# An antibody Fv against a Peronospora matthiolae DUF4219 protein

The binder covers a largely helical surface on a DUF4219 domain-containing protein from Peronospora matthiolae. One side of this surface includes a short acidic loop, and the other a helix bearing several arginines. All complex structures here are predictions, and every effect on binding is judged from those models without measurement.

Target: MSPKNDSGFKVEPFDGSNYGLWSYKMKMYLMSKGLWGAIAGDETTSAAKEQQAHAAIVLNLRDSQLMHVIDSATAREAWGRLARFHHSHDMANRLC

Starting Fv: VH: QVQLVQSGAEVKKPGSSVKVSCKSSGGSISKRAFSWVRQAPGQGLDWMGGIDLLYDTIAYAQKFQGRVTISADIFSNTAYMELNSLTSEDTAVYFCARDRGNNGIPAMGVWGQGTTVTVSS VL: QSALTQPPAVSGTPGQRVTISCSGSDSNIGDMYVNWYQQFPGTAPKLLIYSNNKRPSVVPDRFSGSKSGTSASLAISGLQSEDEAEYYCAAWDIYLQEAVFGGGTQLTVL

Folding the sequences together gives this model.
């Protein structure tokens, strides 16, 4: 594989701000790498792709966000914990 | 050809527990995911929870959290669901189902025949 | 109340094309793949469609699935009397961390 395939596409690490934008970009990144199926429920996802998706999400988190997912076993579990935490907090903030 | 064979029908009193077994034949349960789904008479499908034997995780629907225990025994090739504190509202057919693939994502491709549990005084 | 909303009943005549809708939210159908199940009375459900639009090899190609936004659709072309059954959509809900089913749609073939 050429090193060029990895060099030009980045998602800024998530620090807890603007979850909607970060999650959209991260979804697009995972789709571009053929990894989104691990979250979305593609039964043909290999163990290797599952591990790659999980690592991609976790390594794109600043330490403050990592604690929400540190013991997640799968990419889908990690994604869900972030979604639940930030959806609930976003809803509460909007009401204020 | 993978088949899931469930334990037989049960009649239970309110307040008791039931444990339903789901034995796989034609394939190992190792690294597979199983779901438990129930259906009350005349009602729709209700996901209770599932176990992922590849990643060693368990998930429970919020409705059943605290009353349901899902487990598996690789040596007997059998998955289990135990539901406690039964009421008449738990009268239903209980299905086990296995994923199509081996990554624990719930596309329930293989189903057991169902186990009728009747809860009455 | 089901997390996914389906019409309780649809009907058609043999040879007709019918559709069954399934409405959800961003946390389920929006982000997650949709599966469809067929159930005849007194039997276990059978997987009909997975990953939005894929068919197991034993399912005829007159069954098709699609999704747009937070809604999914099952289409049955060339309707046959043996298609009379209950149909359920299902998806993982990423917020709830559980699988959710639609309430079911009874298809009647007239």

The prefixes H: and L: mark the binder's heavy and light chains, and unprefixed residues belong to the target. Numbering is sequential along each chain. Each design is made from, and compared with, the parent sequence, the best one so far.

## Around K27 and the G41–E43 loop

L:G30I replaces a CDR-L1 glycine that only grazes K27. The predicted effect is negative. The isoleucine finds no stable partner, and hydrogen bonds from H:N103 to T45 and from L:L96 to R84 disappear. A branched side chain may disturb the loop's shape while offering nothing in return.

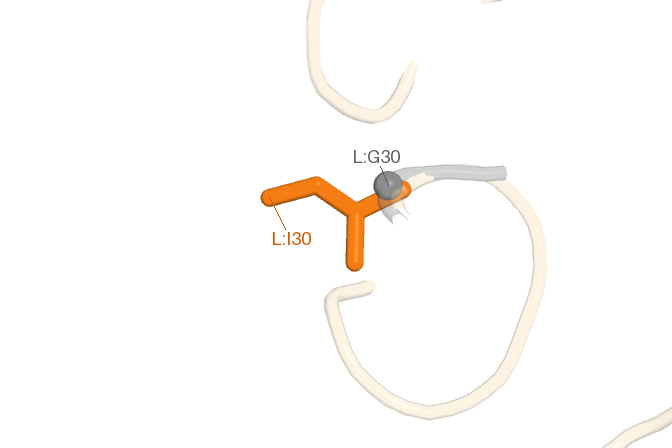
L:G30I, with no target residue near enough to draw; close-ups show old side chains in gray, new ones in orange and target residues in blue. In every panel, a dashed line is a polar contact in that particular model; the text follows the consensus of the predictions, so the two can differ.

In CDR-H3, H:G104W puts a large ring where glycine brushes R76. The predicted effect is neutral, so the parent sequence stays. The tryptophan rests on G41, but H:I105 loses that same contact and H:N103 loses its bond to T45, so gain and loss may cancel.

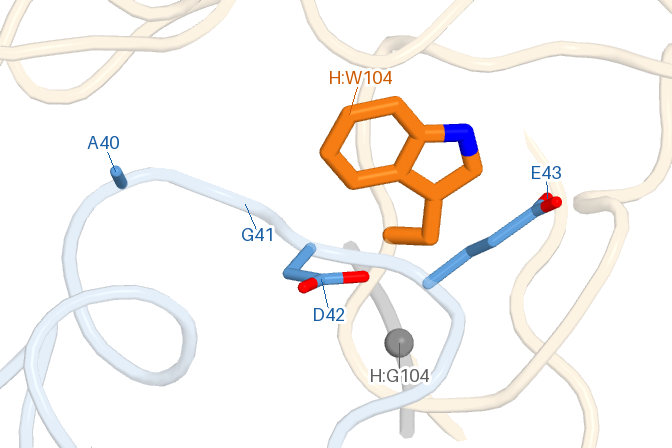
H:G104W near A40–E43, with the old binder laid onto the new pose.

L:Y50V shrinks a framework tyrosine that has no lasting contact with the target. This design outperforms in silico and becomes the parent sequence. The valine lies against E43, perhaps because a smaller side chain lets the acidic loop settle closer.

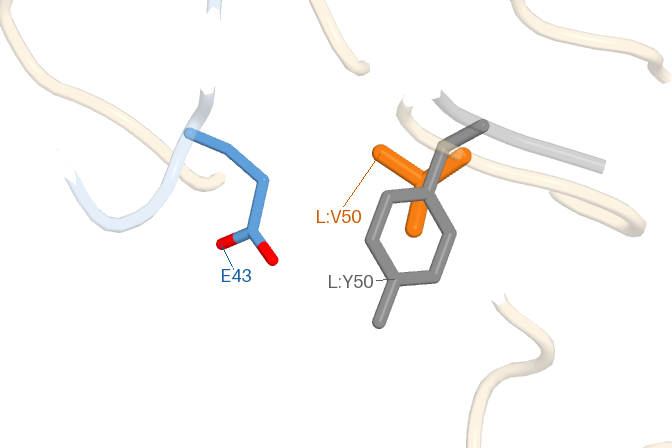
L:Y50V beside E43.

## A40, R76 and their neighbors

H:I105T/L:W92Y changes an isoleucine lying on G41 and a CDR-L3 tryptophan lying on R76. The pair is predicted to be advantageous and is carried forward. Both new residues keep those partners, and L:Q97 now touches and hydrogen-bonds to R84. Smaller side chains may let the loops reseat, though neither mutation can be credited alone.

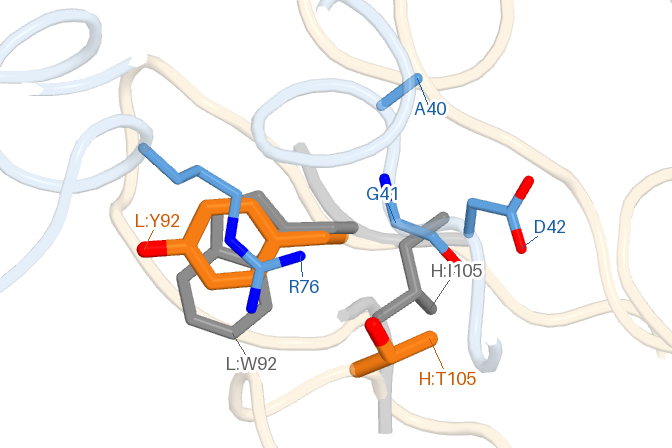
H:I105T/L:W92Y with A40, G41, D42 and R76.

H:R100K/L:M32W alters an arginine that forms a salt bridge with E43 and a methionine packed against I39 and A40. The predicted effect is strongly negative. No reliable pose emerges, so new contacts cannot be read. Lysine keeps the charge but has less reach and fewer hydrogen-bond donors, while tryptophan may be too bulky for the methionine's place.

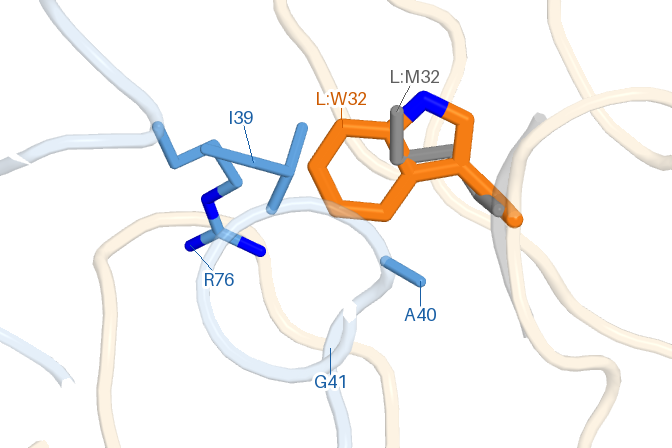
L:M32W with I39, A40, G41 and R76.

H:G104W/H:T105R enlarges a glycine whose backbone now hydrogen-bonds to R76 and a threonine that touches G41. The design is predicted to be tolerated, without displacing the parent sequence. The tryptophan contacts A38, T45 and R76, while the arginine has no steady partner. H:N102 reaches E43 and H:P106 reaches G41 and E43, suggesting that CDR-H3 trades one set of contacts for a comparable one.

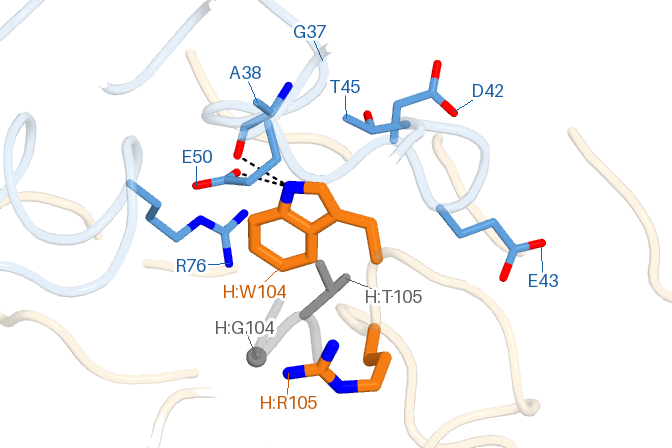
H:G104W/H:T105R near A38, E43, T45 and R76, with the old binder laid onto the new pose.

H:Y55K/L:Y33Q/L:Y95F replaces three tyrosines. H:Y55 rests on E50 and T74, and L:Y33 lies on A40 and D42 with a backbone-to-backbone hydrogen bond to A40. L:Y95 touches A83 and hydrogen-bonds to H87 and, through its backbone, to R84. The design underperforms badly in silico, and the model cannot place the binder with confidence. Losing two rings and the hydroxyl of a third may remove too much support, but the individual costs are unknown.

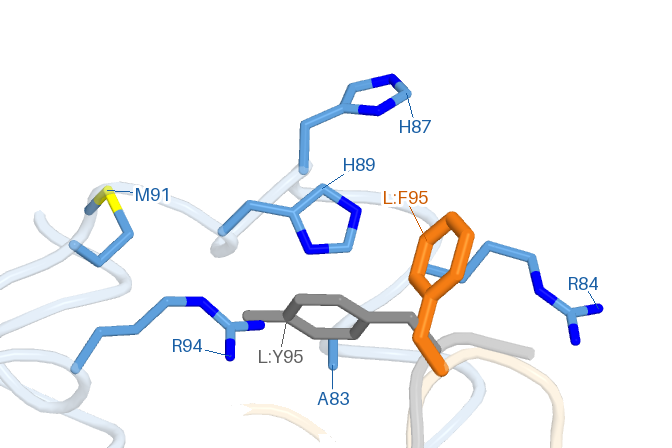
L:Y95F near A83, R84 and H87.

## The D71–R84 stretch

H:T57R/L:Y33F/L:Q97D changes a CDR-H2 threonine that skims A73 and E77, the tyrosine on A40 and D42, and the glutamine bonded to R84. The predicted effect is positive, and all three mutations enter the parent sequence.

H:R57 forms a salt bridge with E77 and a hydrogen bond to the D71 backbone, although it also approaches the like-charged R81. L:F33 keeps the tyrosine's contacts, so the hydroxyl appears dispensable, and L:D97 places an acid against R84. H:Y55 exchanges E50 for A73, and the L:I94 backbone gains a bond to R84. Better charge pairing is a plausible explanation for the combined gain.

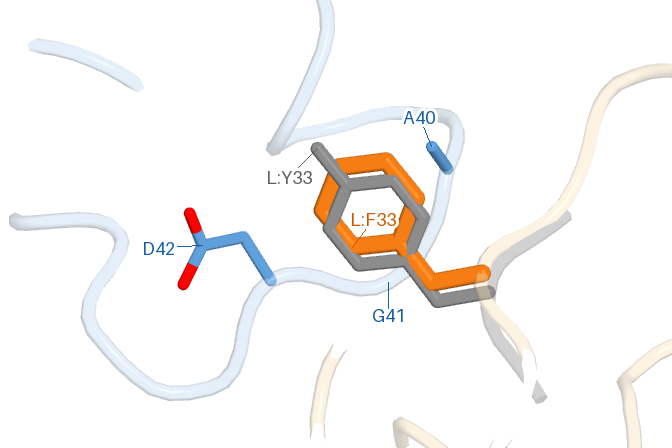
L:Y33F with A40, G41 and D42.

H:P106V/L:Y92W replaces a proline that just reaches R76 and restores tryptophan in place of the tyrosine on that arginine. This design outperforms the parent sequence in silico and succeeds it. L:W92 stays on R76, while the valine has no consistent target contact. L:M32 and L:I94 now also touch R76, and H:A107 touches E43. Removing proline may relax CDR-H3. Since improved designs have swapped L:92 in both directions, neither ring is clearly preferable.

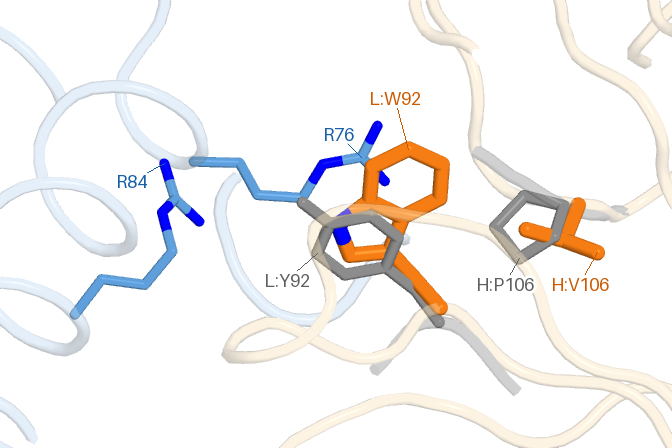
L:Y92W/H:P106V with R76 and R84.

## Side chains facing K27, R76 and E77

L:D31S/L:W92R removes an aspartate that pairs with K27 and touches W36, along with the ring on R76. The combination is predicted to be damaging. The serine hardly reaches W36 or A40, and the arginine brings positive charge close to R76, which loses its contacts with H:G104 and L:I94. Both the missing salt bridge and repulsion could contribute.

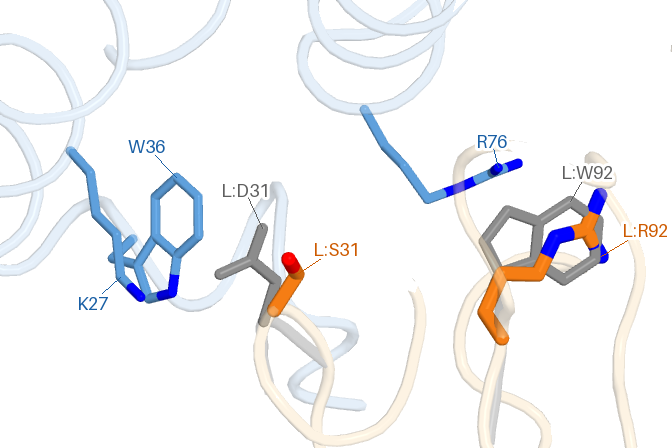
L:D31S/L:W92R with K27, W36 and R76.

H:N103R/H:T105S/L:S51D changes an asparagine at the edge of E50, the threonine on G41 and E43, and a CDR-L2 serine that grazes G41–E43. Its predicted effect is sharply negative. H:R103 sits near R76, and L:D51 sits near D42 and E43, despite bonding to the E43 backbone. H:S105 makes only faint contact. Two like-charge encounters and thinner packing probably outweigh the new hydrogen bond.

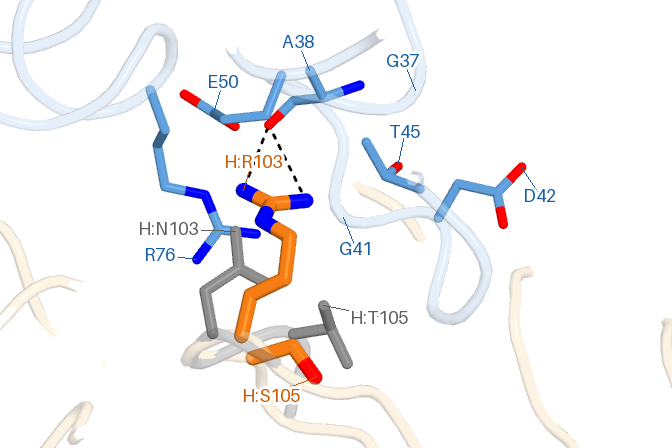
H:N103R/H:T105S near G41, D42, E50 and R76.

H:R57N/H:A107F replaces the arginine that engages D71, A73 and E77, and the alanine against E43. In silico, it underperforms by a wide margin. The asparagine scarcely touches A73 and E77. The phenylalanine still meets E43, but H:T105 leaves the acidic loop and H:G104 loses its bond to R76. The ring may crowd CDR-H3, compounding the loss of the salt bridge.

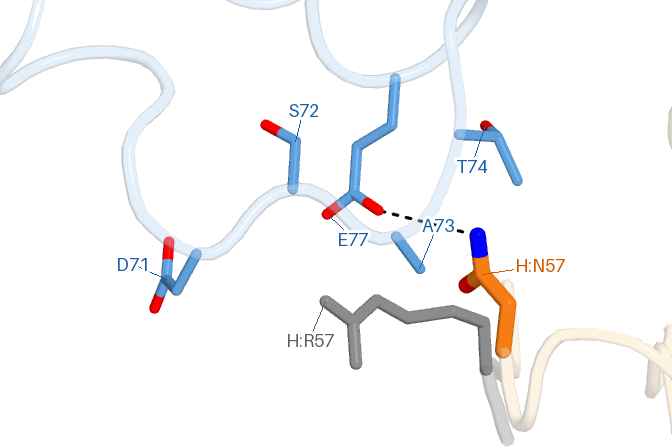
H:R57N with D71, A73 and E77.

H:R57L/L:D31I puts hydrocarbon side chains in place of the salt-bridge partners of E77 and K27. The predicted effect is negative. Leucine retains A73 and isoleucine retains W36, but both bridges and the D71 bond are gone, and some contacts with R76 and E43 also lapse. Packing alone seems a poor substitute for charge here.

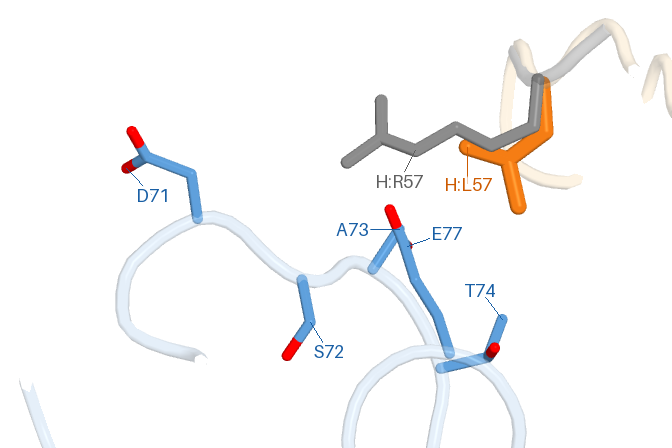
H:R57L with D71, A73 and E77.

## The E43, I39 and W79 patches

H:G101S/H:T105I/L:M32R alters a glycine that brushes E43, the threonine on G41 and E43, and the methionine on I39, A40 and R76. These mutations are predicted to be severely damaging. The serine touches E43, while the isoleucine leaves the acidic loop. L:R32 hydrogen-bonds to the I39 and A40 backbones but puts its charge beside R76, which loses L:W92. Disruption around R76 may cost more than the additions return, even with a new salt bridge from L:K54 to D42.

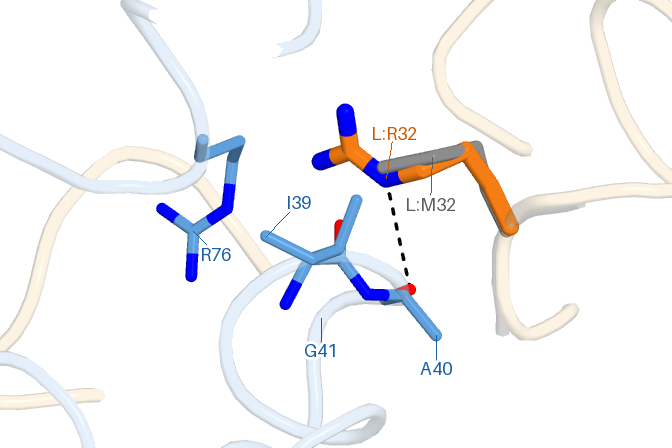
L:M32R with I39, A40, G41 and R76.

H:G101L/L:I94D changes the same glycine and an isoleucine that packs against R76, W79 and G80, with a backbone bond to R84. The design heavily underperforms in silico. The leucine finds no regular partner, the aspartate only skims the helix, and H:T105 and H:A107 lose E43. A carboxylate likely suits the nonpolar W79–G80 patch poorly, even with arginines nearby, though the leucine may also distort CDR-H3.

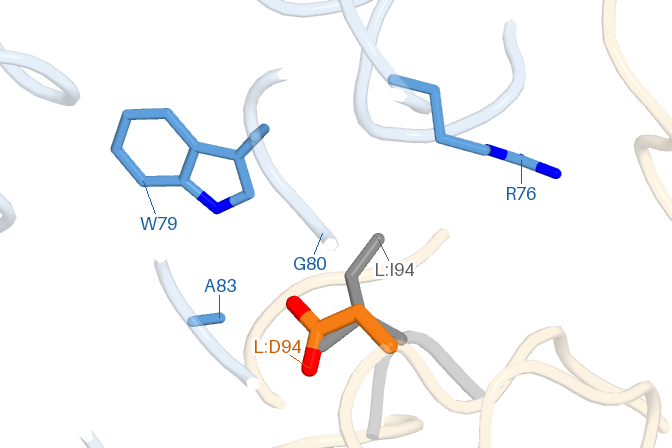
L:I94D with R76, W79, G80 and A83.

## The whole interface

The best design is the one produced by H:P106V/L:Y92W. It carries H:T57R/H:I105T/H:P106V/L:Y33F/L:Y50V/L:Q97D, with L:W92 back to its starting identity. It far outperforms the starting Fv in silico, and its interface is modelled with confidence.

Final Fv: VH: QVQLVQSGAEVKKPGSSVKVSCKSSGGSISKRAFSWVRQAPGQGLDWMGGIDLLYDRIAYAQKFQGRVTISADIFSNTAYMELNSLTSEDTAVYFCARDRGNNGTVAMGVWGQGTTVTVSS VL: QSALTQPPAVSGTPGQRVTISCSGSDSNIGDMFVNWYQQFPGTAPKLLIVSNNKRPSVVPDRFSGSKSGTSASLAISGLQSEDEAEYYCAAWDIYLDEAVFGGGTQLTVL

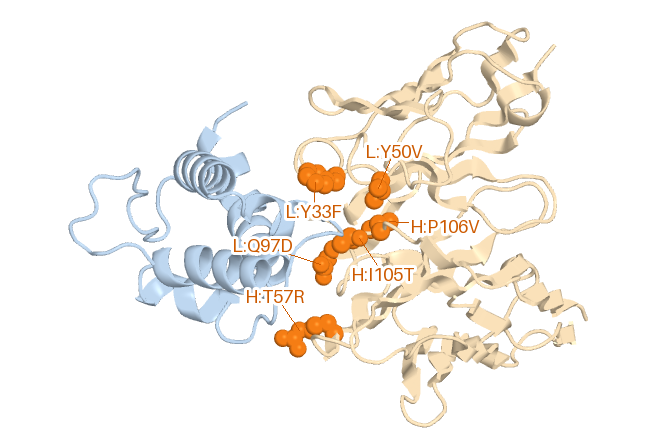
The final complex, with the target in pale blue, the binder in pale orange and side chains that differ from the start as orange spheres.

The predictions favor opposite charges at four sites: H:R57 for E77, H:R100 for E43, L:D31 for K27 and L:D97 for R84. Between these, they favor an aromatic ring at L:92 on R76, flexible nonpolar L:M32 on I39 and A40, and aliphatic L:I94 on W79 and G80. Rings at L:33, H:55 and L:95 cover A40, T74 and H87, respectively. Along the acidic loop, compact residues such as L:V50, H:T105 and H:A107 fit well.

The models argue against positive charge beside R76, negative charge beside D42 and E43 or on the W79 patch, and bulk at L:30. Extra bulk at H:104 brings no predicted gain. Most of these preferences come from combined mutations, so they are firmer as a pattern than as rules for single positions.